A minibinder for a DUF2283 protein from Pirellulaceae

The surface that the binder covered on this DUF2283 domain-containing protein from Pirellulaceae was mostly beta sheet: a face of mixed greasy and polar side chains, and a long strand running toward the C-terminal tail. Every structure and outcome described here came from computation, and none was checked at the bench.

The target sequence: MKAKFIRIFRTSSSERFLLHDNSDEELGMIDLHFLADNTVVGNLFLVAEKVDNEAGIRELLEQVDEQLVPAASFKDANLSFTVTQGELVGTFSSESEE

The starting binder, 90 residues long: SPRELLAISVVAFDPSGEAVGTDHFIIPASELDAFLASVEEVMRRKNEGGDPLDVPVPPSLSEYAARGFERIKRAMENANKIVLQVYRVR

Backbone model:
Amino acid sequence: MKAKFIRIFRTSSSERFLLHDNSDEELGMIDLHFLADNTVVGNLFLVAEKVDNEAGIRELLEQVDEQLVPAASFKDANLSFTVTQGELVGTFSSESEE
Amino acid sequence: SPRELLAISVVAFDPSGEAVGTDHFIIPASELDAFLASVEEVMRRKNEGGDPLDVPVPPSLSEYAARGFERIKRAMENANKIVLQVYRVR
Repeated sequence: MKAKFIRIFRTSSSERFLLHDNSDEELGMIDLHFLADNTVVGNLFLVAEKVDNEAGIRELLEQVDEQLVPAASFKDANLSFTVTQGELVGTFSSESEE
Repeated sequence: SPRELLAISVVAFDPSGEAVGTDHFIIPASELDAFLASVEEVMRRKNEGGDPLDVPVPPSLSEYAARGFERIKRAMENANKIVLQVYRVR
């Protein structure tokens, strides 16, 4: 399946993306962490109802490698991912006034 | 279920609105309400001008949730806003 990637923020050493399908429904979320040794470590959260098999997960990870992480690759062994499949149950925030 | 796990995805923002860190960890689903209450307590301490790191780990939290709480305190040390996305893990 083809995914759309939407960057929602970037820090000096990390990025977060939302993943949408062709119908703009949410597939999941990605965190990327850029380490000092040029290694990239990622966390992929997937909505289980949308992506439910190893082949689909592999296709998504290949797109991530190609589109989001040009300076690293699974082939060069400097890109790794943890994949969590589940359901988003809520978003909670807390903010101080300073 | 008492064995159900949640994945917690974290982003922290500084007062300028810039994202300053991300994190993630696992907690038992049965502890979510207590965990969120402890996060609010850290924020209350910070609003009072205190150090988030000084908020004690609630003794009711399991080892996994306590580890997550320690990561939250560190994330809030230099941030004034934290956003949590909660996933039920299969």

The binder's third strand paired backbone to backbone with the target between Q85 and S96. Its first two strands lay over target F9, R16, N43 and F45, and its first helix met target F92 and the tail. A script chose the mutations, and each candidate was built on and compared with the reference, the best design up to that point.

1. The mutation Q to E at position 85, in the binder's third strand, left the modelled interaction about the same. Glutamine and glutamate alike only grazed target R16, M29, L88, G90 and T91, and the new charge formed no salt bridge. The starting design remained the reference.

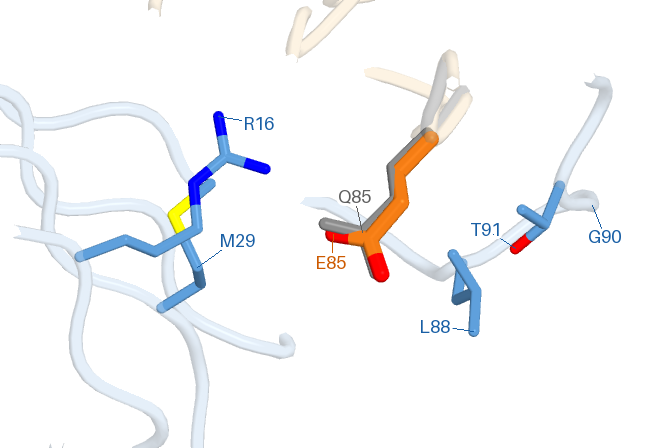
Q to E at position 85, with the old side chain in gray, the new one in orange, and target R16, M29, L88, G90 and T91 in blue. In every panel, a dashed line is a polar contact in that particular model; the description keeps to bonds found in a majority of the models.

2. With V to T at position 10 and H to F at position 24, the candidate came out ahead in the prediction. In the first strand, position 10 kept its backbone hydrogen bond to target R16. In the second, histidine had hydrogen-bonded to target N43 and rested against N43 and F45; phenylalanine gave up the bond but also reached M29 and T84. A nonpolar ring plausibly suited this partly greasy patch, although neither mutation was tried alone. Both were carried into the new reference.

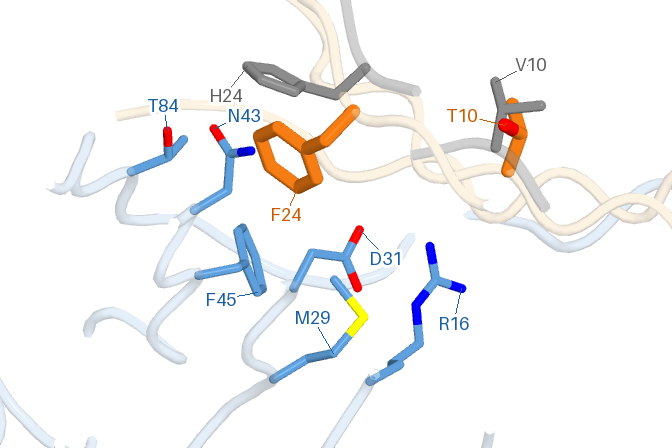
H to F at position 24 and V to T at position 10, with target R16, M29, D31, N43, F45 and T84.

3. Changing T to W at position 10 and N to S at position 80 made the modelled interaction weaker. Tryptophan added nothing to the backbone bond with target R16. Serine, at the start of the third strand, stayed paired with target S96 but lost a further hydrogen bond to it and the contact with E98. Binder F13 also left target F9. Either mutation could have been responsible, and neither was kept.

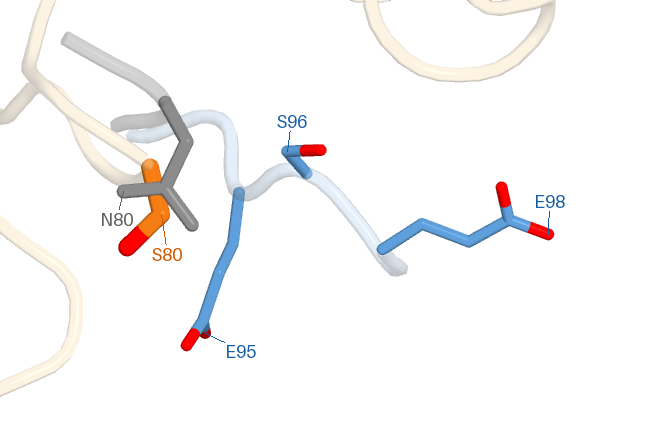
N to S at position 80, with target E95, S96 and E98.

4. The candidate with V to L at position 20, in the second strand, fell behind in the prediction. Both residues merely brushed target T11. Elsewhere, binder F13 lost target F9 and binder F24 lost M29, so the longer side chain may have shifted the sheet. The reference kept its valine.

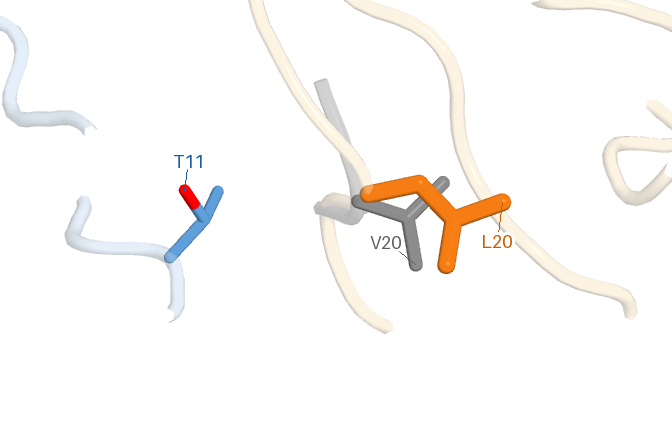
V to L at position 20, with target T11.

5. Combining F to A at position 13 with Q to E at position 85 weakened the modelled interaction. Binder F13, in the first strand, had rested against target F9, while alanine made no lasting contact. Glutamate now leaned on target L88. Since that mutation had been neutral alone, albeit on the starting design, losing the aromatic pairing was the likelier cause. Both were dropped.

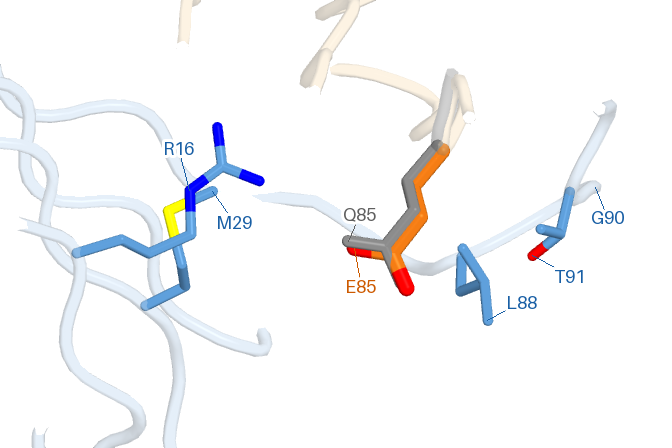
Q to E at position 85, with target R16, M29, L88, G90 and T91.

6. F to L at position 24, together with V to N at position 89, came out far behind in the prediction. Binder F24 had covered target M29, N43, F45 and T84, and binder V89, in the third strand, had also met T84. The candidate could not be placed reliably on the target, so its contacts were unknown. Shrinking one side chain and making the other polar may have undermined a shared nonpolar patch. The reference stood.

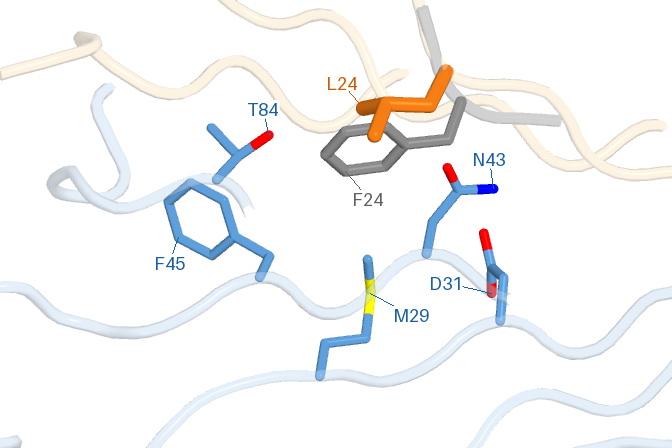
F to L at position 24, with target M29, D31, N43, F45 and T84.

7. The modelled interaction got weaker with I to E at position 26, in the second strand. Isoleucine had lightly touched target T84, and glutamate found no stable partner. Binder F13 and T22 also lost contacts with target F9, S14 and R16. A charge in place of a strand-favoring residue may have unsettled the sheet, and it was discarded.

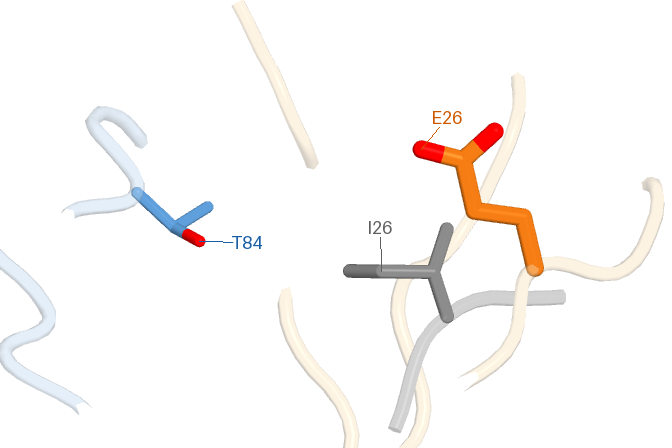
I to E at position 26, with target T84.

8. Mutating S to Q at position 9 and N to S at position 80 put the candidate behind in the prediction. Binder S9, in the first strand, had hydrogen-bonded to target R16 and touched M29; glutamine only skimmed them and D31, perhaps being too long for the space. Serine at 80 held its bonds to target S96 but again lost E98. The two effects could not be separated, and neither mutation was retained.

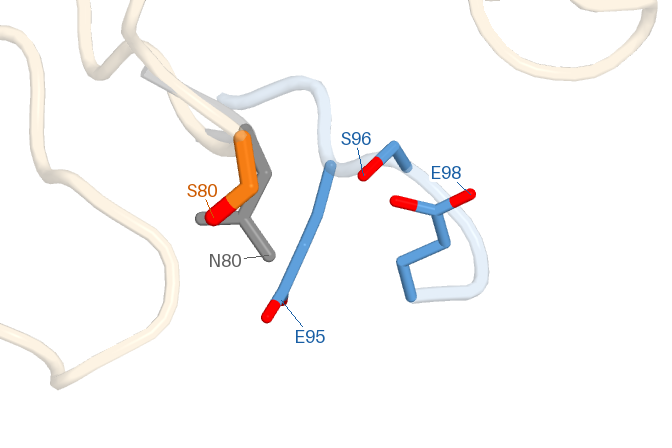
N to S at position 80, with target E95, S96 and E98.

9. With P to S at position 58, in a loop, and G to E at position 68, in the second helix, the modelled interaction got stronger. Neither position held a contact with the target, before or after. Binder F24 gained target D31 and binder M43 gained S96, while binder S9 lost its bond to R16. These shifts did not clearly explain the result, though replacing a helical glycine might have steadied the fold. This candidate became the reference.

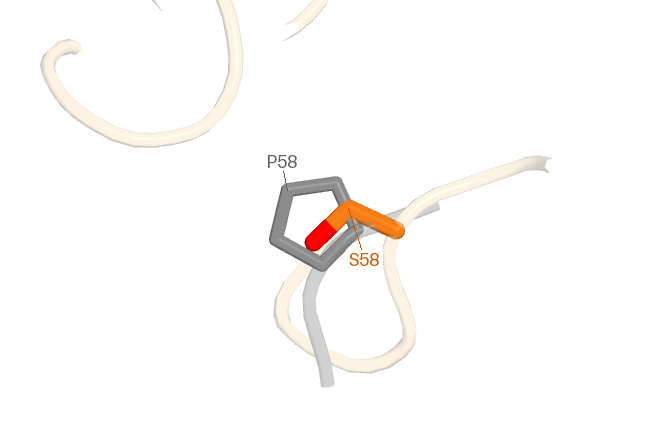
P to S at position 58, with no target residue near enough to be drawn.

10. Exchanging M for L at position 43, in the first helix, made no real difference to the prediction. Leucine lay along target S94, E95 and S96 just as methionine had, suggesting that either nonpolar side chain could serve. The reference was unchanged.

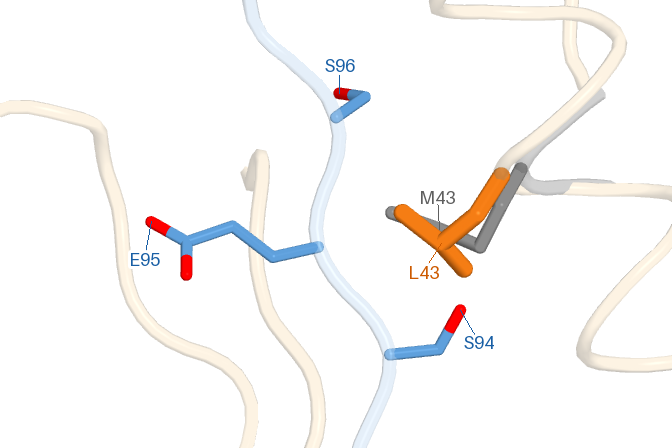
M to L at position 43, with target S94, E95 and S96.

11. T to I at position 22, in the second strand, came out ahead in the prediction. Threonine had offered a hydrogen bond to target S14, whereas isoleucine nestled against S14, E15, R16 and D31. Binder F24 traded target D31 for T84. Isoleucine preserved the branched shape that strands favor, and its broader contact apparently outweighed the lost bond, even among polar neighbors. It entered the reference.

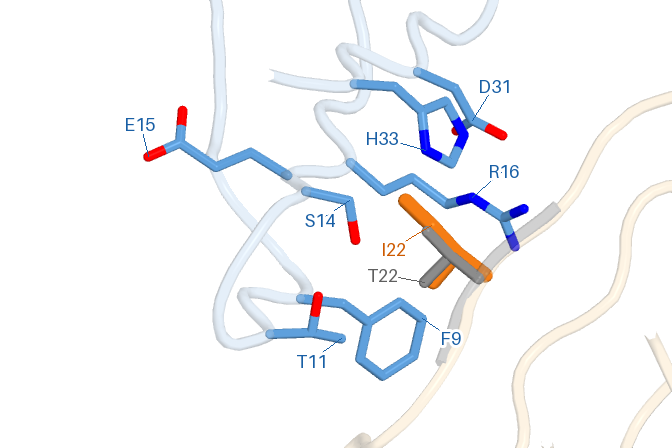
T to I at position 22, with target F9, T11, S14, E15, R16, D31 and H33.

12. After L to M at position 84, the modelled interaction was essentially unchanged. This third-strand residue bonded to target F92 through its backbone, which methionine could do equally well. Leucine stayed.

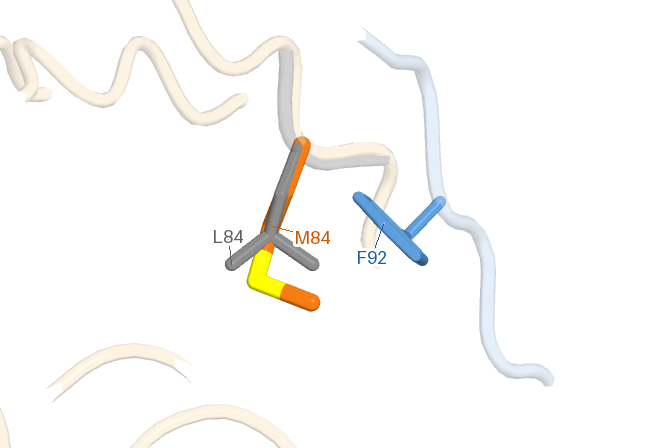
L to M at position 84, with target F92.

13. The candidate with M to R at position 43 and R to V at position 90 finished level in the prediction. Arginine at 43 kept target E95 and S96 but lost S94. Valine, at the binder's C-terminus, preserved the backbone pairing with target Q85 and the contact with A48, and added side-chain contact with Q85 and G86. Both sites seemed tolerant, unless their effects cancelled. Neither mutation was adopted.

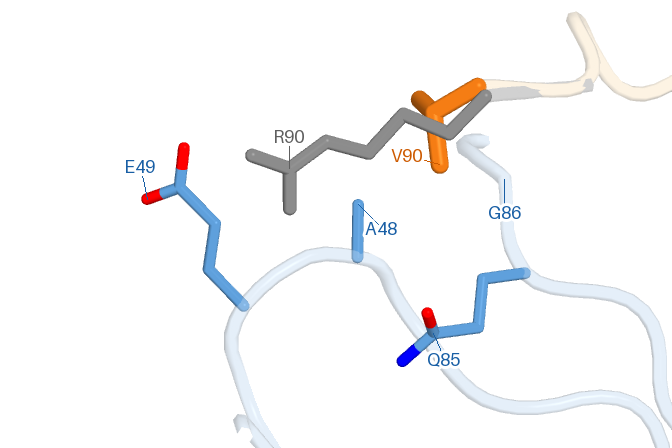
R to V at position 90, with target A48, E49, Q85 and G86.

14. Changing G to L at position 21, in the second strand, strengthened the modelled interaction. Leucine, like glycine, hardly met target T11. Its neighbor, binder I22, however, gained target F9 and R10, and binder S9 recovered its hydrogen bond to R16 as binder T10 lost its own. Replacing a flexible glycine may have firmed up the strand and seated I22 more fully. This became the reference.

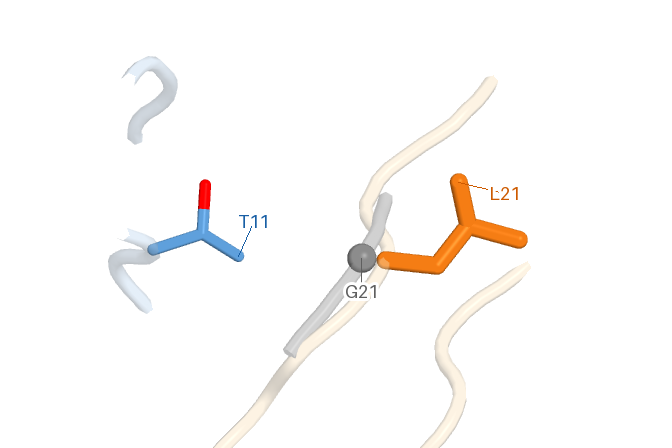
G to L at position 21, with target T11.

15. V to D at position 11, in the first strand, left the candidate behind in the prediction. Aspartate kept valine's contact with target F9 and even formed a salt bridge with R16, while binder V83 lost target S93. The cost of shielding a charge beside an aromatic ring, or aspartate's poor fit to strands, probably exceeded the benefit. Valine was retained.

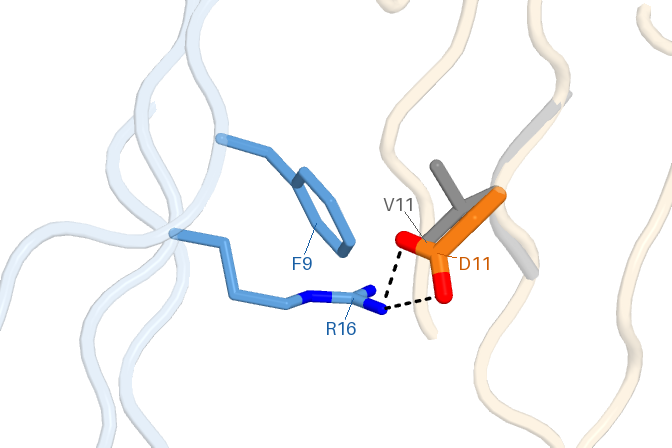
V to D at position 11, with target F9 and R16.

16. With V to Y at position 86 and Y to A at position 87, the modelled interaction held about steady. In the third strand, tyrosine at 86 kept the backbone bonds to target V89 and G90 and extended side-chain contact from V89 to G90 and T91. Alanine at 87 still touched target F45 but gave up E87 and L88. Gain and loss may have balanced, and the reference stood.

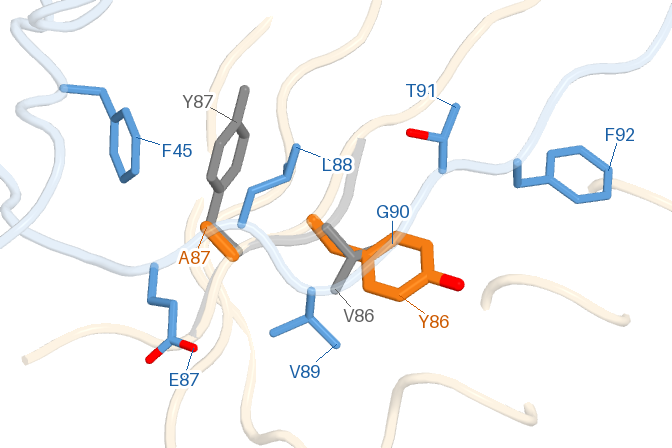
V to Y at position 86 and Y to A at position 87, with target F45 and E87 through F92.

17. Pairing V to A at position 11 with A to M at position 19 made the modelled interaction much weaker. Alanine at 11 lost target F9 and only grazed R16. Methionine, in the loop between the first two strands, kept F9 and added T11, while binder I22 lost target R10. Poorer nonpolar cover of F9 would fit both substitutions tried at 11, but crowding by methionine could not be excluded. Neither mutation was kept.

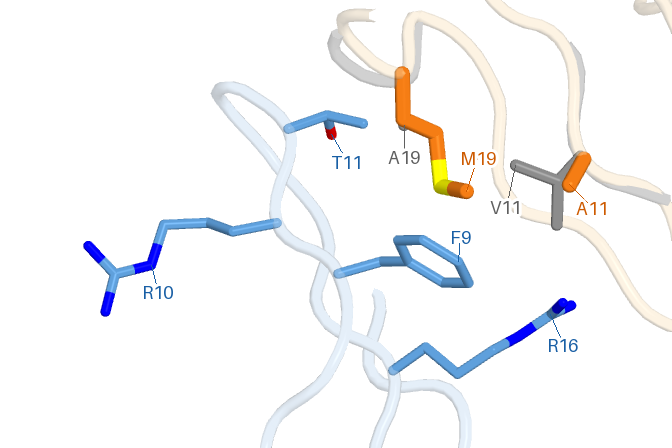
A to M at position 19 and V to A at position 11, with target F9, R10, T11 and R16.

The best design overall was candidate 14, which came out far ahead of the start in the prediction, with a confidently modelled interface. It carried V to T at position 10, G to L at 21, T to I at 22, H to F at 24, P to S at 58 and G to E at 68.

Its sequence: SPRELLAISTVAFDPSGEAVLIDFFIIPASELDAFLASVEEVMRRKNEGGDPLDVPVSPSLSEYAAREFERIKRAMENANKIVLQVYRVR

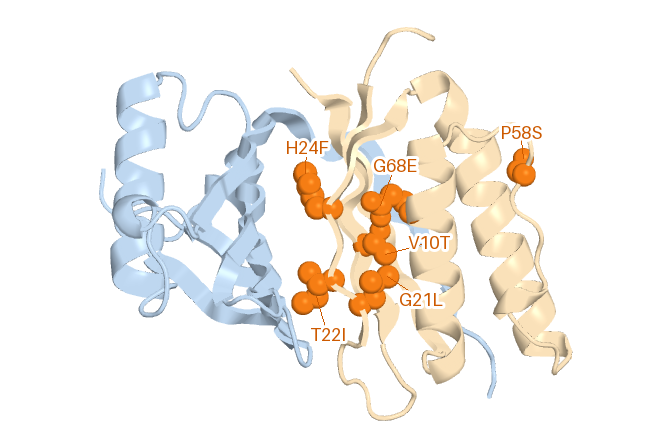
The final complex, with the target in pale blue, the binder in pale orange, and side chains that differ from the start as orange spheres.

For this target, the predictions favored a binder strand, positions 80 to 90, paired with the target's long strand. Because that pairing used the backbone, several side chains there could vary, as could position 43 in the adjoining helix. Asparagine at 80 and valine at 89 were the safer choices, though neither was changed alone.

Across the sheet face, the predictions favored nonpolar cover: binder V11, F13 and A19 around target F9, a branched isoleucine at 22 spanning F9 to R16, and an aromatic ring at 24 over target M29, N43 and F45. A small serine at 9 suited the space by target R16, and leucine in place of glycine at 21 helped, apparently indirectly. The predictions argued against acidic residues at 11 or 26, even when a salt bridge formed, and against leucine at 20. With less certainty, since those mutations came in pairs, they also argued against shrinking the side chains at 11, 13 or 24.